# Mutating a nanobody against a Desulfobulbus HPr protein

The target is an HPr-family phosphocarrier from Desulfobulbus, one of a group of small bacterial proteins that relay phosphoryl groups.

Target sequence: MKTCACDLVVGNRRGVHSRVATRLAGIAAEFGVVLSISRADETVDCSSILDVLALALVEGTNLTLRADGDRAEGALQAALVLLTSQDDS

Starting binder, a 124-residue nanobody: QVQLQESGGGLVQPGGSLRLSCAASGRTFSDYAMGWFRQAPGKGREFVASISANGGFTDYTDSVKGRFTISRDNAKNTMYLQMNNLKPEDTATYYCARGRTWYVSSDESSYDHWGQGTQVTVSS

The two are predicted to dock like this:
């Protein structure tokens, strides 16, 4: 199984709100990977929009992003762009 | 042109320790993730450990967690692998590799420059 992972800082001024969480779940589904976010030793599977929202990830939050699957690198790159982008309007 | 040279391999008894080094040429070392892979005779090359470009994130294969520590010194263009509590199953040729990007990966195809390898032998 292939794994790609990194740290990042949330760039969206409104944080990881429902639209961003929905896009994260979409990336996991599109690439067929398990996409995970970790913060302060709490880890959630990005296929669960509600679990992602429960992390309350605000602008400036440090987190770990991990993708596991055959297309892990592509999924990680897509999620990195999404999470570090400024505004989504 | 990037060149990678491993050193620090050798023969050691079970339970012993070795420290591998990987010296890289060029000015761009700090832009890229680095990894250690190993290959036992007759087997494919397998992931051991990886470290992000700035050294802030590391990943390990399960069989070495708690025993091996990857690190890097970007000022010296050098990556290290501290191997403690070595076991016979750790016997392999160890290769350092430079990633295409800054983040860690366990996938061999994410690495585009490879060293010649250094032999680690743990007597059974």
């Amino acid at each position: 199984m292939k794994t790609c992972a990194c740290d990042l800082v949330v760039g969206n001024r409104r944080g990881v709100h429902s639209r961003v969480a929905t896009r994260l779940a979409g990336i996991a589904a599109e690439f067929g990977v398990v996409l995970s976010i970790s913060r302060a030793d709490e880890t959630v599977d990005c296929s669960s929009i509600l679990d992602v929202l429960a992390l309350a990830l605000v602008e400036g939050t440090n987190l770990t992003l991990r993708a596991d699957g055959d297309r892990a690198e592509g999924a990680l790159q897509a999620a990195l762009v999404l999470l570090t982008s400024q505004d989504d309007s | 042109q990037v060149q990678l040279q491993e050193s620090g391999g050798g023969l050691v008894q079970p339970g012993g320790s070795l420290r591998l080094s990987c010296a890289a040429s060029g000015r761009t070392f700090s832009d890229y993730a680095m990894g250690w892979f190993r290959q036992a005779p007759g087997k494919g090359r397998e992931f051991v450990a990886s470290i992000s470009a700035n050294g802030g994130f590391t990943d390990y294969t399960d069989s070495v967690k708690g025993r091996f520590t990857i690190s890097r010194d970007n000022a010296k263009n050098t990556m290290y692998l501290q191997m403690n509590n070595l076991k016979p199953e750790d016997t392999a040729t160890y290769y350092c590799a430079r990633g295409r990007t800054w983040y860690v990966s366990s996938d061999e195809s994410s690495y585009d420059h490879w060293g010649q390898g250094t032999q680690v032998t743990v007597s059974s």

The site of interest covers the target's Met1 and Lys2, a strand from Thr3 to Asp7, the strand residues Thr64 and Arg66, and a helical surface formed by Glu73, Leu76, Gln77 and Leu80. Numbering runs sequentially along each chain and follows no antibody scheme.

Every structure and binding effect described here is computed, not measured. Each mutant is built from and compared with the baseline, the best design so far. Initially that is the starting nanobody, which has no reliably modelled position on the target. Mutated residues are always the binder's.

## Tyr103→Asp/Val104→Phe

These mutations put a negative charge and a new aromatic ring side by side in CDR3, where neither original residue has a known partner. After Tyr103→Asp/Val104→Phe, the predicted affinity for the target is lower. The mutant has no dependable pose either, so contacts cannot explain the drop.

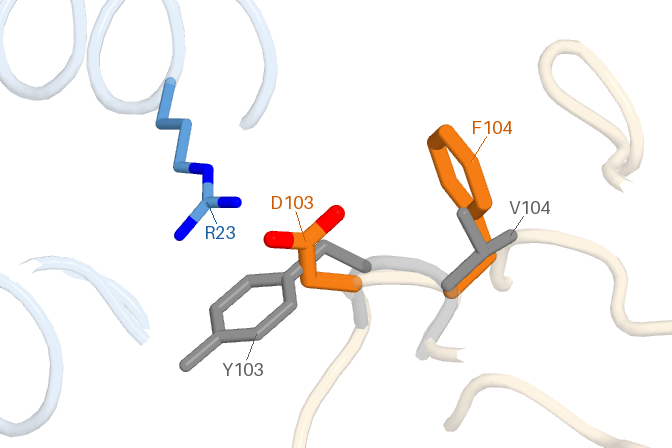
Tyr103→Asp/Val104→Phe with target Arg23, the old binder laid onto the new pose; old side chains are gray, new ones orange and target residues blue. The close-ups each come from a single predicted structure, whose polar contacts are dashed; the text goes by what most predictions agree on, which may be fewer bonds.

## Phe57→His/Tyr103→Asn/Val104→Phe

Here a ring in CDR2 becomes more polar, while CDR3 gains an amide and a phenyl ring. The thing to know about this trio is that it weakens the modelled interaction. Placement remains uncertain, and the effects cannot be separated.

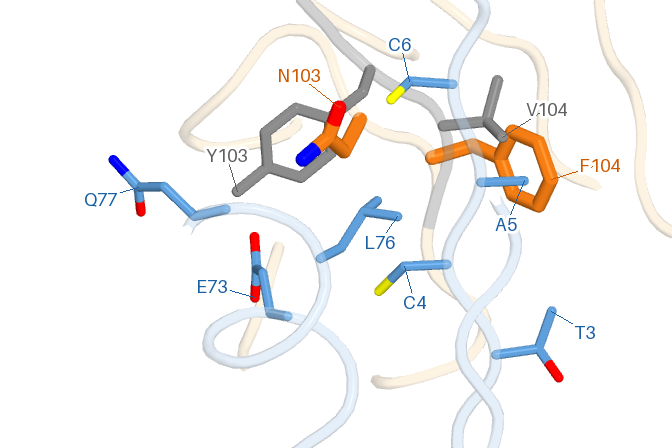
Tyr103→Asn/Val104→Phe with target Thr3 to Cys6, Glu73, Leu76 and Gln77.

## Val104→Ile/Ser105→Arg/Asp107→Gln

This set slightly enlarges a branched side chain and makes CDR3 more positive. The complex bearing it is predicted to be looser than with the baseline. No trustworthy interface emerges to show why.

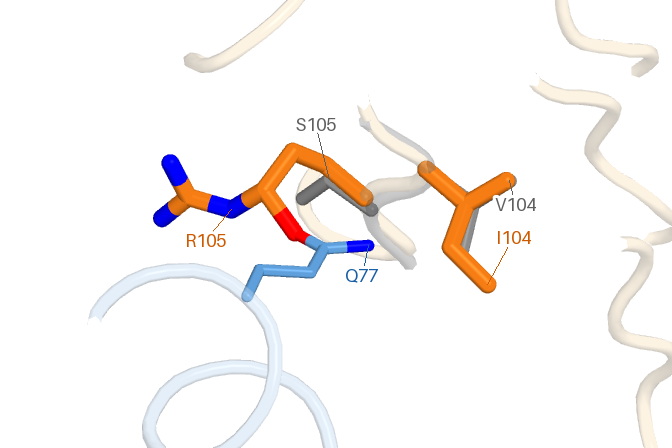
Val104→Ile/Ser105→Arg with target Gln77, the old binder laid onto the new pose.

## Phe57→Trp

The CDR2 phenyl ring, which has no established contacts, becomes a larger indole. With this mutation, the binder is expected to bind less strongly. Extra bulk may be unwelcome here, though the pose is too doubtful to confirm a clash.

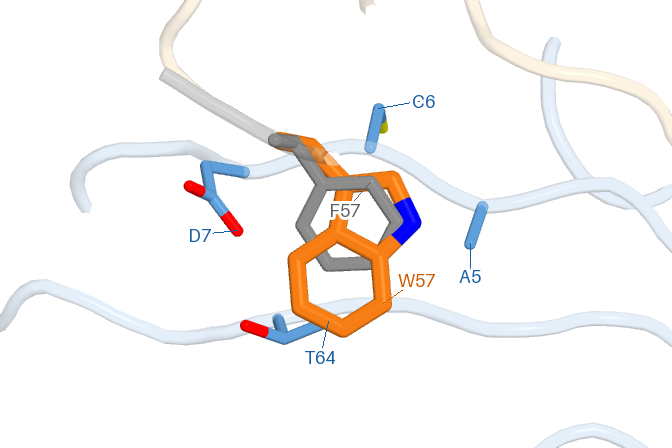
Phe57→Trp with target Ala5, Cys6, Asp7 and Thr64.

## Tyr103→Ser/Asp107→Arg

This pair removes a ring and reverses a charge in CDR3. When you put it into the binder, predicted affinity falls. The nanobody still finds no definite position, leaving the cause open.

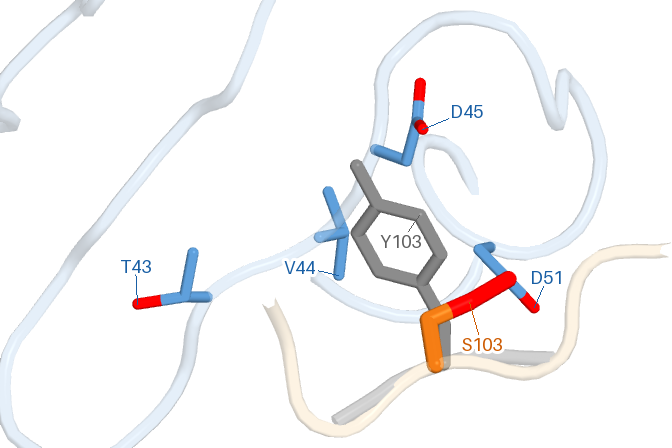
Tyr103→Ser with target Thr43, Val44, Asp45 and Asp51, the old binder laid onto the new pose.

## Ser106→Thr

Let's talk about Ser106→Thr, which keeps a CDR3 hydroxyl and adds a methyl branch. It hurts predicted binding. There are no reliable contacts, before or after, to account for that.

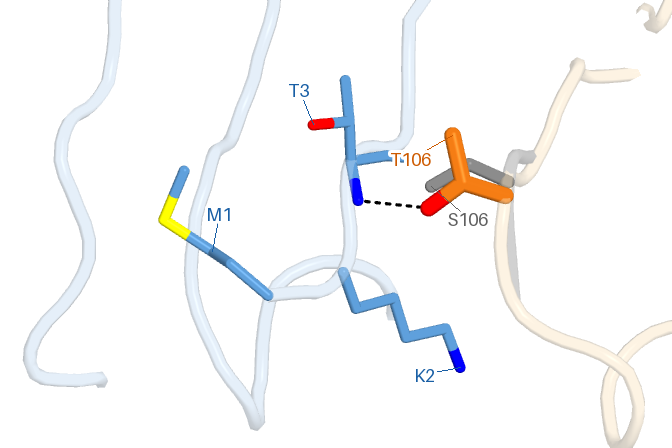
Ser106→Thr with target Met1, Lys2 and Thr3.

## Tyr103→Asp

This time the tyrosine becomes a short acid with its neighbors untouched. After Tyr103→Asp, the computed affinity is lower. The pose stays unresolved, but the isolated mutation suggests that the tyrosine offers something aspartate cannot.

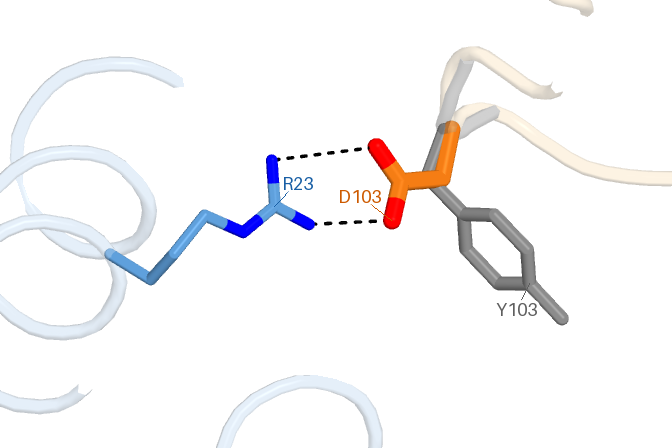
Tyr103→Asp with target Arg23, the old binder laid onto the new pose.

## Tyr103→Ser/Ser105→Tyr

These mutations effectively move the tyrosine two places along CDR3. The thing to know about the swap is that it weakens the predicted interaction. Without a settled pose, there is no telling whether removing the ring or adding it matters more.

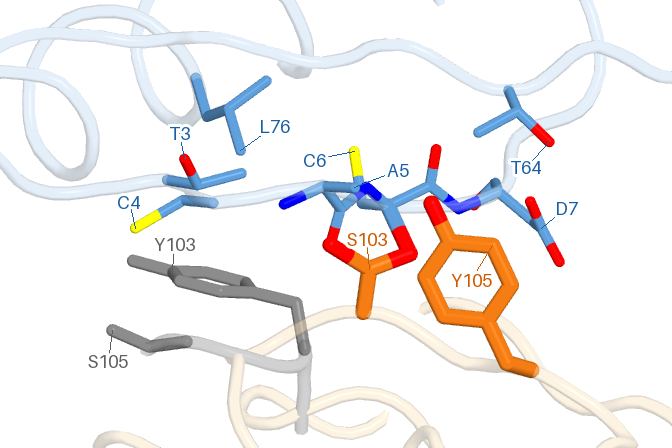
Tyr103→Ser/Ser105→Tyr with target Thr3 to Asp7, Thr64 and Leu76.

## Phe57→Leu/Trp102→Phe

Two aromatic residues without known partners, one in CDR2 and one in CDR3, become smaller while staying hydrophobic. The complex bearing Phe57→Leu/Trp102→Phe is predicted to be far tighter, and this mutant becomes the baseline.

The nanobody now has a well-defined pose. Its Leu57 rests on the target's Ala5, Cys6 and Thr64, while its Phe102 lies against the target's Cys6 and Leu80. Smaller side chains plausibly let both loops settle around Cys6 while still burying nonpolar surface. Because the mutations arrive together, neither can take the credit alone.

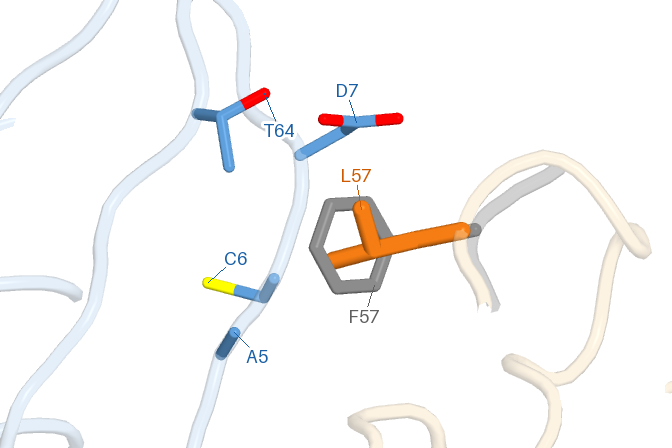
Phe57→Leu with target Ala5, Cys6, Asp7 and Thr64.

## Asp107→Glu

In CDR3, Asp107 lies against the target's Lys2 and forms a salt bridge with it, although the like-charged target Glu73 is close. If the acid is lengthened to glutamate, the binder is expected to bind far less strongly.

Glu107 still touches Lys2, but the salt bridge is gone, and the binder's Tyr103 stops packing against the target's Gln77. The extra methylene probably misplaces the carboxylate and disturbs the loop. Keeping a charge does not guarantee keeping its partner.

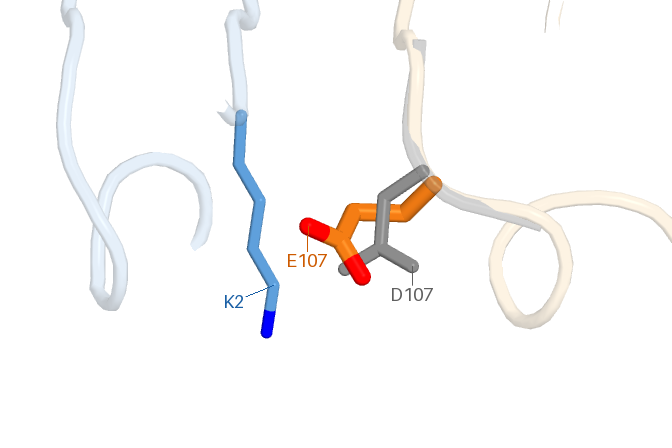
Asp107→Glu with target Lys2.

## Phe102→Ser

Phe102 covers the target's Cys6 and Leu80, and serine is small and polar. When you put Phe102→Ser into the binder, predicted affinity falls sharply.

Ser102 makes no lasting contact with the target. The ring likely matters because it spans the nonpolar surface between strand and helix, which serine cannot reach.

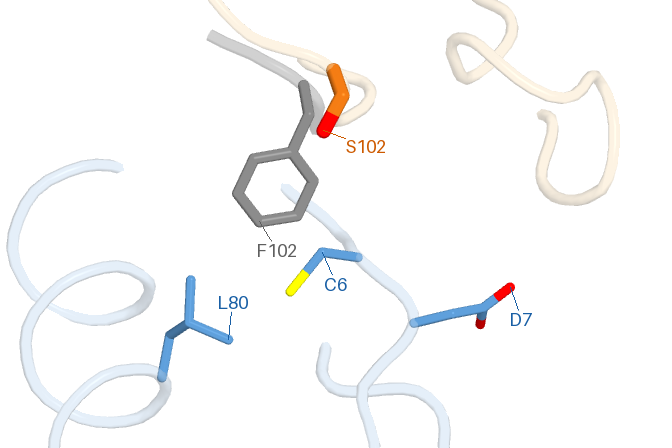
Phe102→Ser with target Cys6, Asp7 and Leu80.

## Thr101→Trp

Let's talk about Thr101→Trp, which enlarges a CDR3 residue that has no consistent contact with the target. It helps predicted binding, and the mutant becomes the baseline.

Trp101 just grazes the target's Glu73 and Gln77. A longer reach toward the helix may be useful, but such light contact only partly explains the gain.

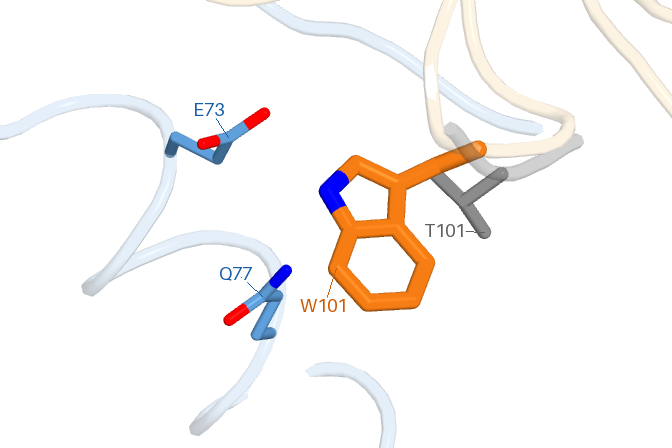
Thr101→Trp with target Glu73 and Gln77.

## Gly56→Asn/Trp101→Ile/Val104→Ile

Gly56 in CDR2 brushes the target's Asp7, and Trp101 skims Glu73 and Gln77. Val104 packs against the target's Ala5 and shares a backbone hydrogen bond with it. After these three mutations, the predicted affinity is lower.

Asn56 still only brushes Asp7, Ile104 keeps the valine's contacts, and Ile101 loses touch with the helix. That loss is the visible difference, although any of the mutations could contribute.

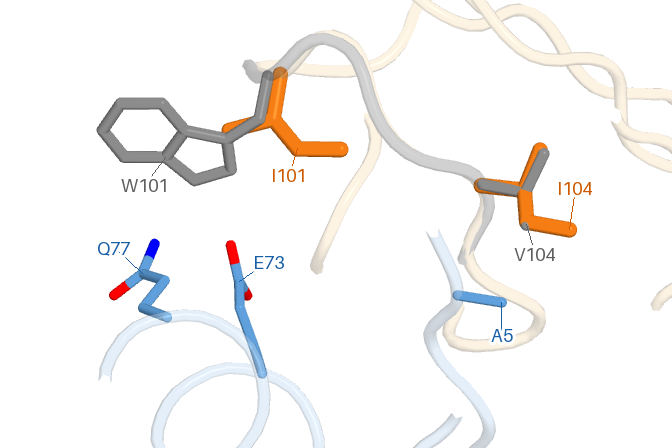
Val104→Ile/Trp101→Ile with target Ala5, Glu73 and Gln77.

## Val104→Tyr

Val104 meets the target's Ala5 through both side chain and backbone. The thing to know about replacing it with tyrosine is that it greatly weakens the modelled interaction.

Tyr104 keeps those contacts and also reaches the target's Thr3, while the binder's Leu57 gains packing against Asp7. The contacts alone do not explain the loss. Valine favors the extended shape needed for backbone pairing, and a large ring may strain that arrangement. Touching more of the target is not necessarily an improvement.

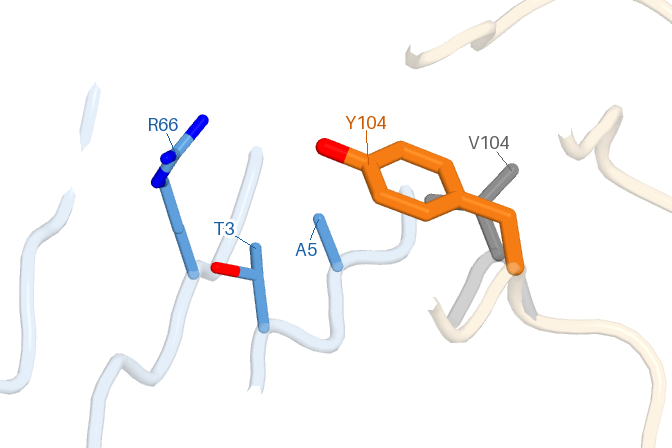
Val104→Tyr with target Thr3, Ala5 and Arg66.

## Asp59→Trp

Asp59 in CDR2 forms a salt bridge with the target's Arg66. The complex bearing Asp59→Trp is predicted to be about as tight as with the baseline, which stays in place.

Trp59 gives up the salt bridge and lies against the target's Thr3 and Arg66. The new packing apparently offsets the lost charge pair, so this position seems not to need an acid.

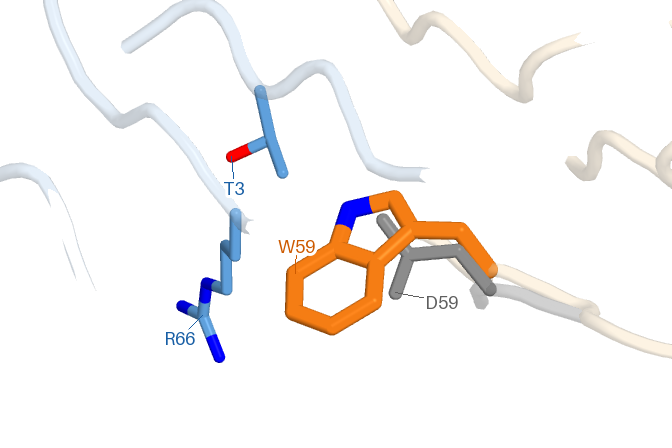
Asp59→Trp with target Thr3 and Arg66.

## Gly56→Ser/Asp59→Leu/Trp101→Gln

In the baseline, Gly56 brushes the target's Asp7, Asp59 pairs with Arg66, and Trp101 skims Glu73 and Gln77. With these three mutations, the binder is expected to bind more strongly, and all are carried forward into the new baseline.

Ser56 hydrogen-bonds to Asp7, a natural match between hydroxyl and carboxylate. Leu59 trades the salt bridge for packing against Thr3. Gln101 retains the light contact with Glu73 and Gln77, suggesting that reach matters more there than a ring. The new hydrogen bond is a plausible source of the gain, but no mutant isolates it.

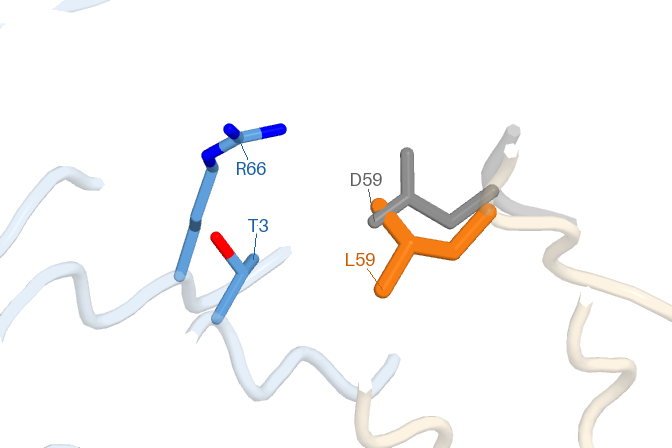
Asp59→Leu with target Thr3 and Arg66.

## Tyr103→Leu

Tyr103 nestles against the target's Cys6, Glu73, Leu76 and Gln77, and hydrogen-bonds to Glu73 and Gln77. When you put leucine in its place, predicted affinity falls.

Leu103 touches only the target's Cys4 and Leu76. The binder's Gln101 picks up a hydrogen bond to Gln77, evidently without making up the difference. Tyrosine probably suits this mixed surface because its ring covers the nonpolar part while its hydroxyl serves the polar rim. That also fits the earlier predicted loss with aspartate.

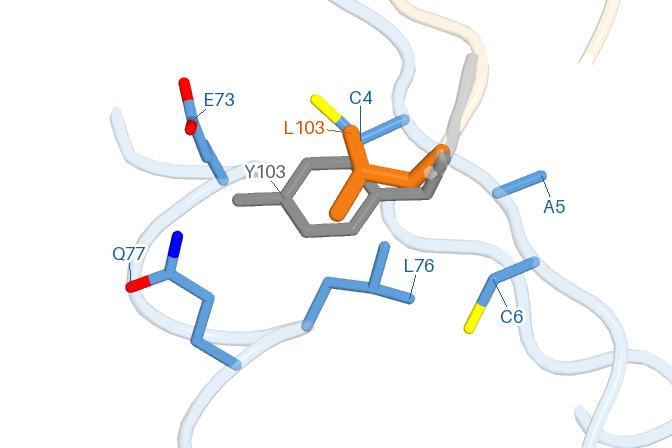
Tyr103→Leu with target Cys4 to Cys6, Glu73, Leu76 and Gln77.

## Ser56→Thr/Tyr103→Arg/Val104→Thr

Let's talk about mutating Ser56, which bonds to the target's Asp7, together with Tyr103, which bridges strand and helix, and Val104, which pairs with Ala5. The combination badly hurts predicted binding.

The nanobody no longer has a credible pose. Placing charged and polar groups on the nonpolar center of the site is a possible cause, but the three mutations cannot be judged separately.

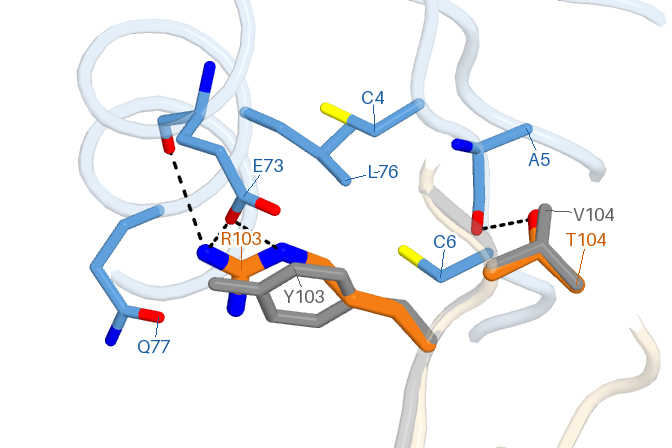
Tyr103→Arg/Val104→Thr with target Cys4 to Cys6, Glu73, Leu76 and Gln77.

## The resulting nanobody

The best design overall carries Gly56→Ser/Phe57→Leu/Asp59→Leu/Thr101→Gln/Trp102→Phe. It is predicted to bind far better than the starting nanobody, and its interface is modelled with confidence.

Final sequence: QVQLQESGGGLVQPGGSLRLSCAASGRTFSDYAMGWFRQAPGKGREFVASISANGSLTLYTDSVKGRFTISRDNAKNTMYLQMNNLKPEDTATYYCARGRQFYVSSDESSYDHWGQGTQVTVSS

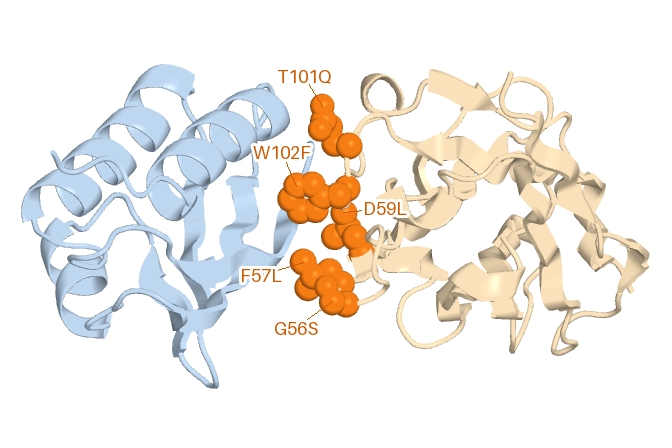
The whole final complex, with the target pale blue, the binder pale orange and side chains that differ from the start as orange spheres.

## What this target wants from a binder

The predictions favor well-fitted hydrophobic side chains around the target's Cys6. On the binder, that means leucine at 57 against Ala5, Cys6 and Thr64, phenylalanine at 102 reaching Leu80, and tyrosine at 103 covering Leu76 while bonding to Glu73 and Gln77.

They also favor backbone pairing along the target's first strand, with a compact Val104 opposite Ala5 and Ser106 opposite Thr3. Polar contacts surround this core: the binder's Asp107 pairs with Lys2, its Ser56 bonds to Asp7, and its Arg100 and Ser110 engage Glu73, although those last two are never mutated. There is more latitude at 59, where hydrophobic packing on Thr3 can replace a salt bridge, and at 101, where a long side chain reaching the helix appears sufficient.

The predictions argue against extra bulk at 57 or 104, a small polar residue at 102, and replacing Tyr103. Even the conservative changes Ser106→Thr and Asp107→Glu lower the computed affinity, so these positions appear to need the right shape as well as the right chemistry.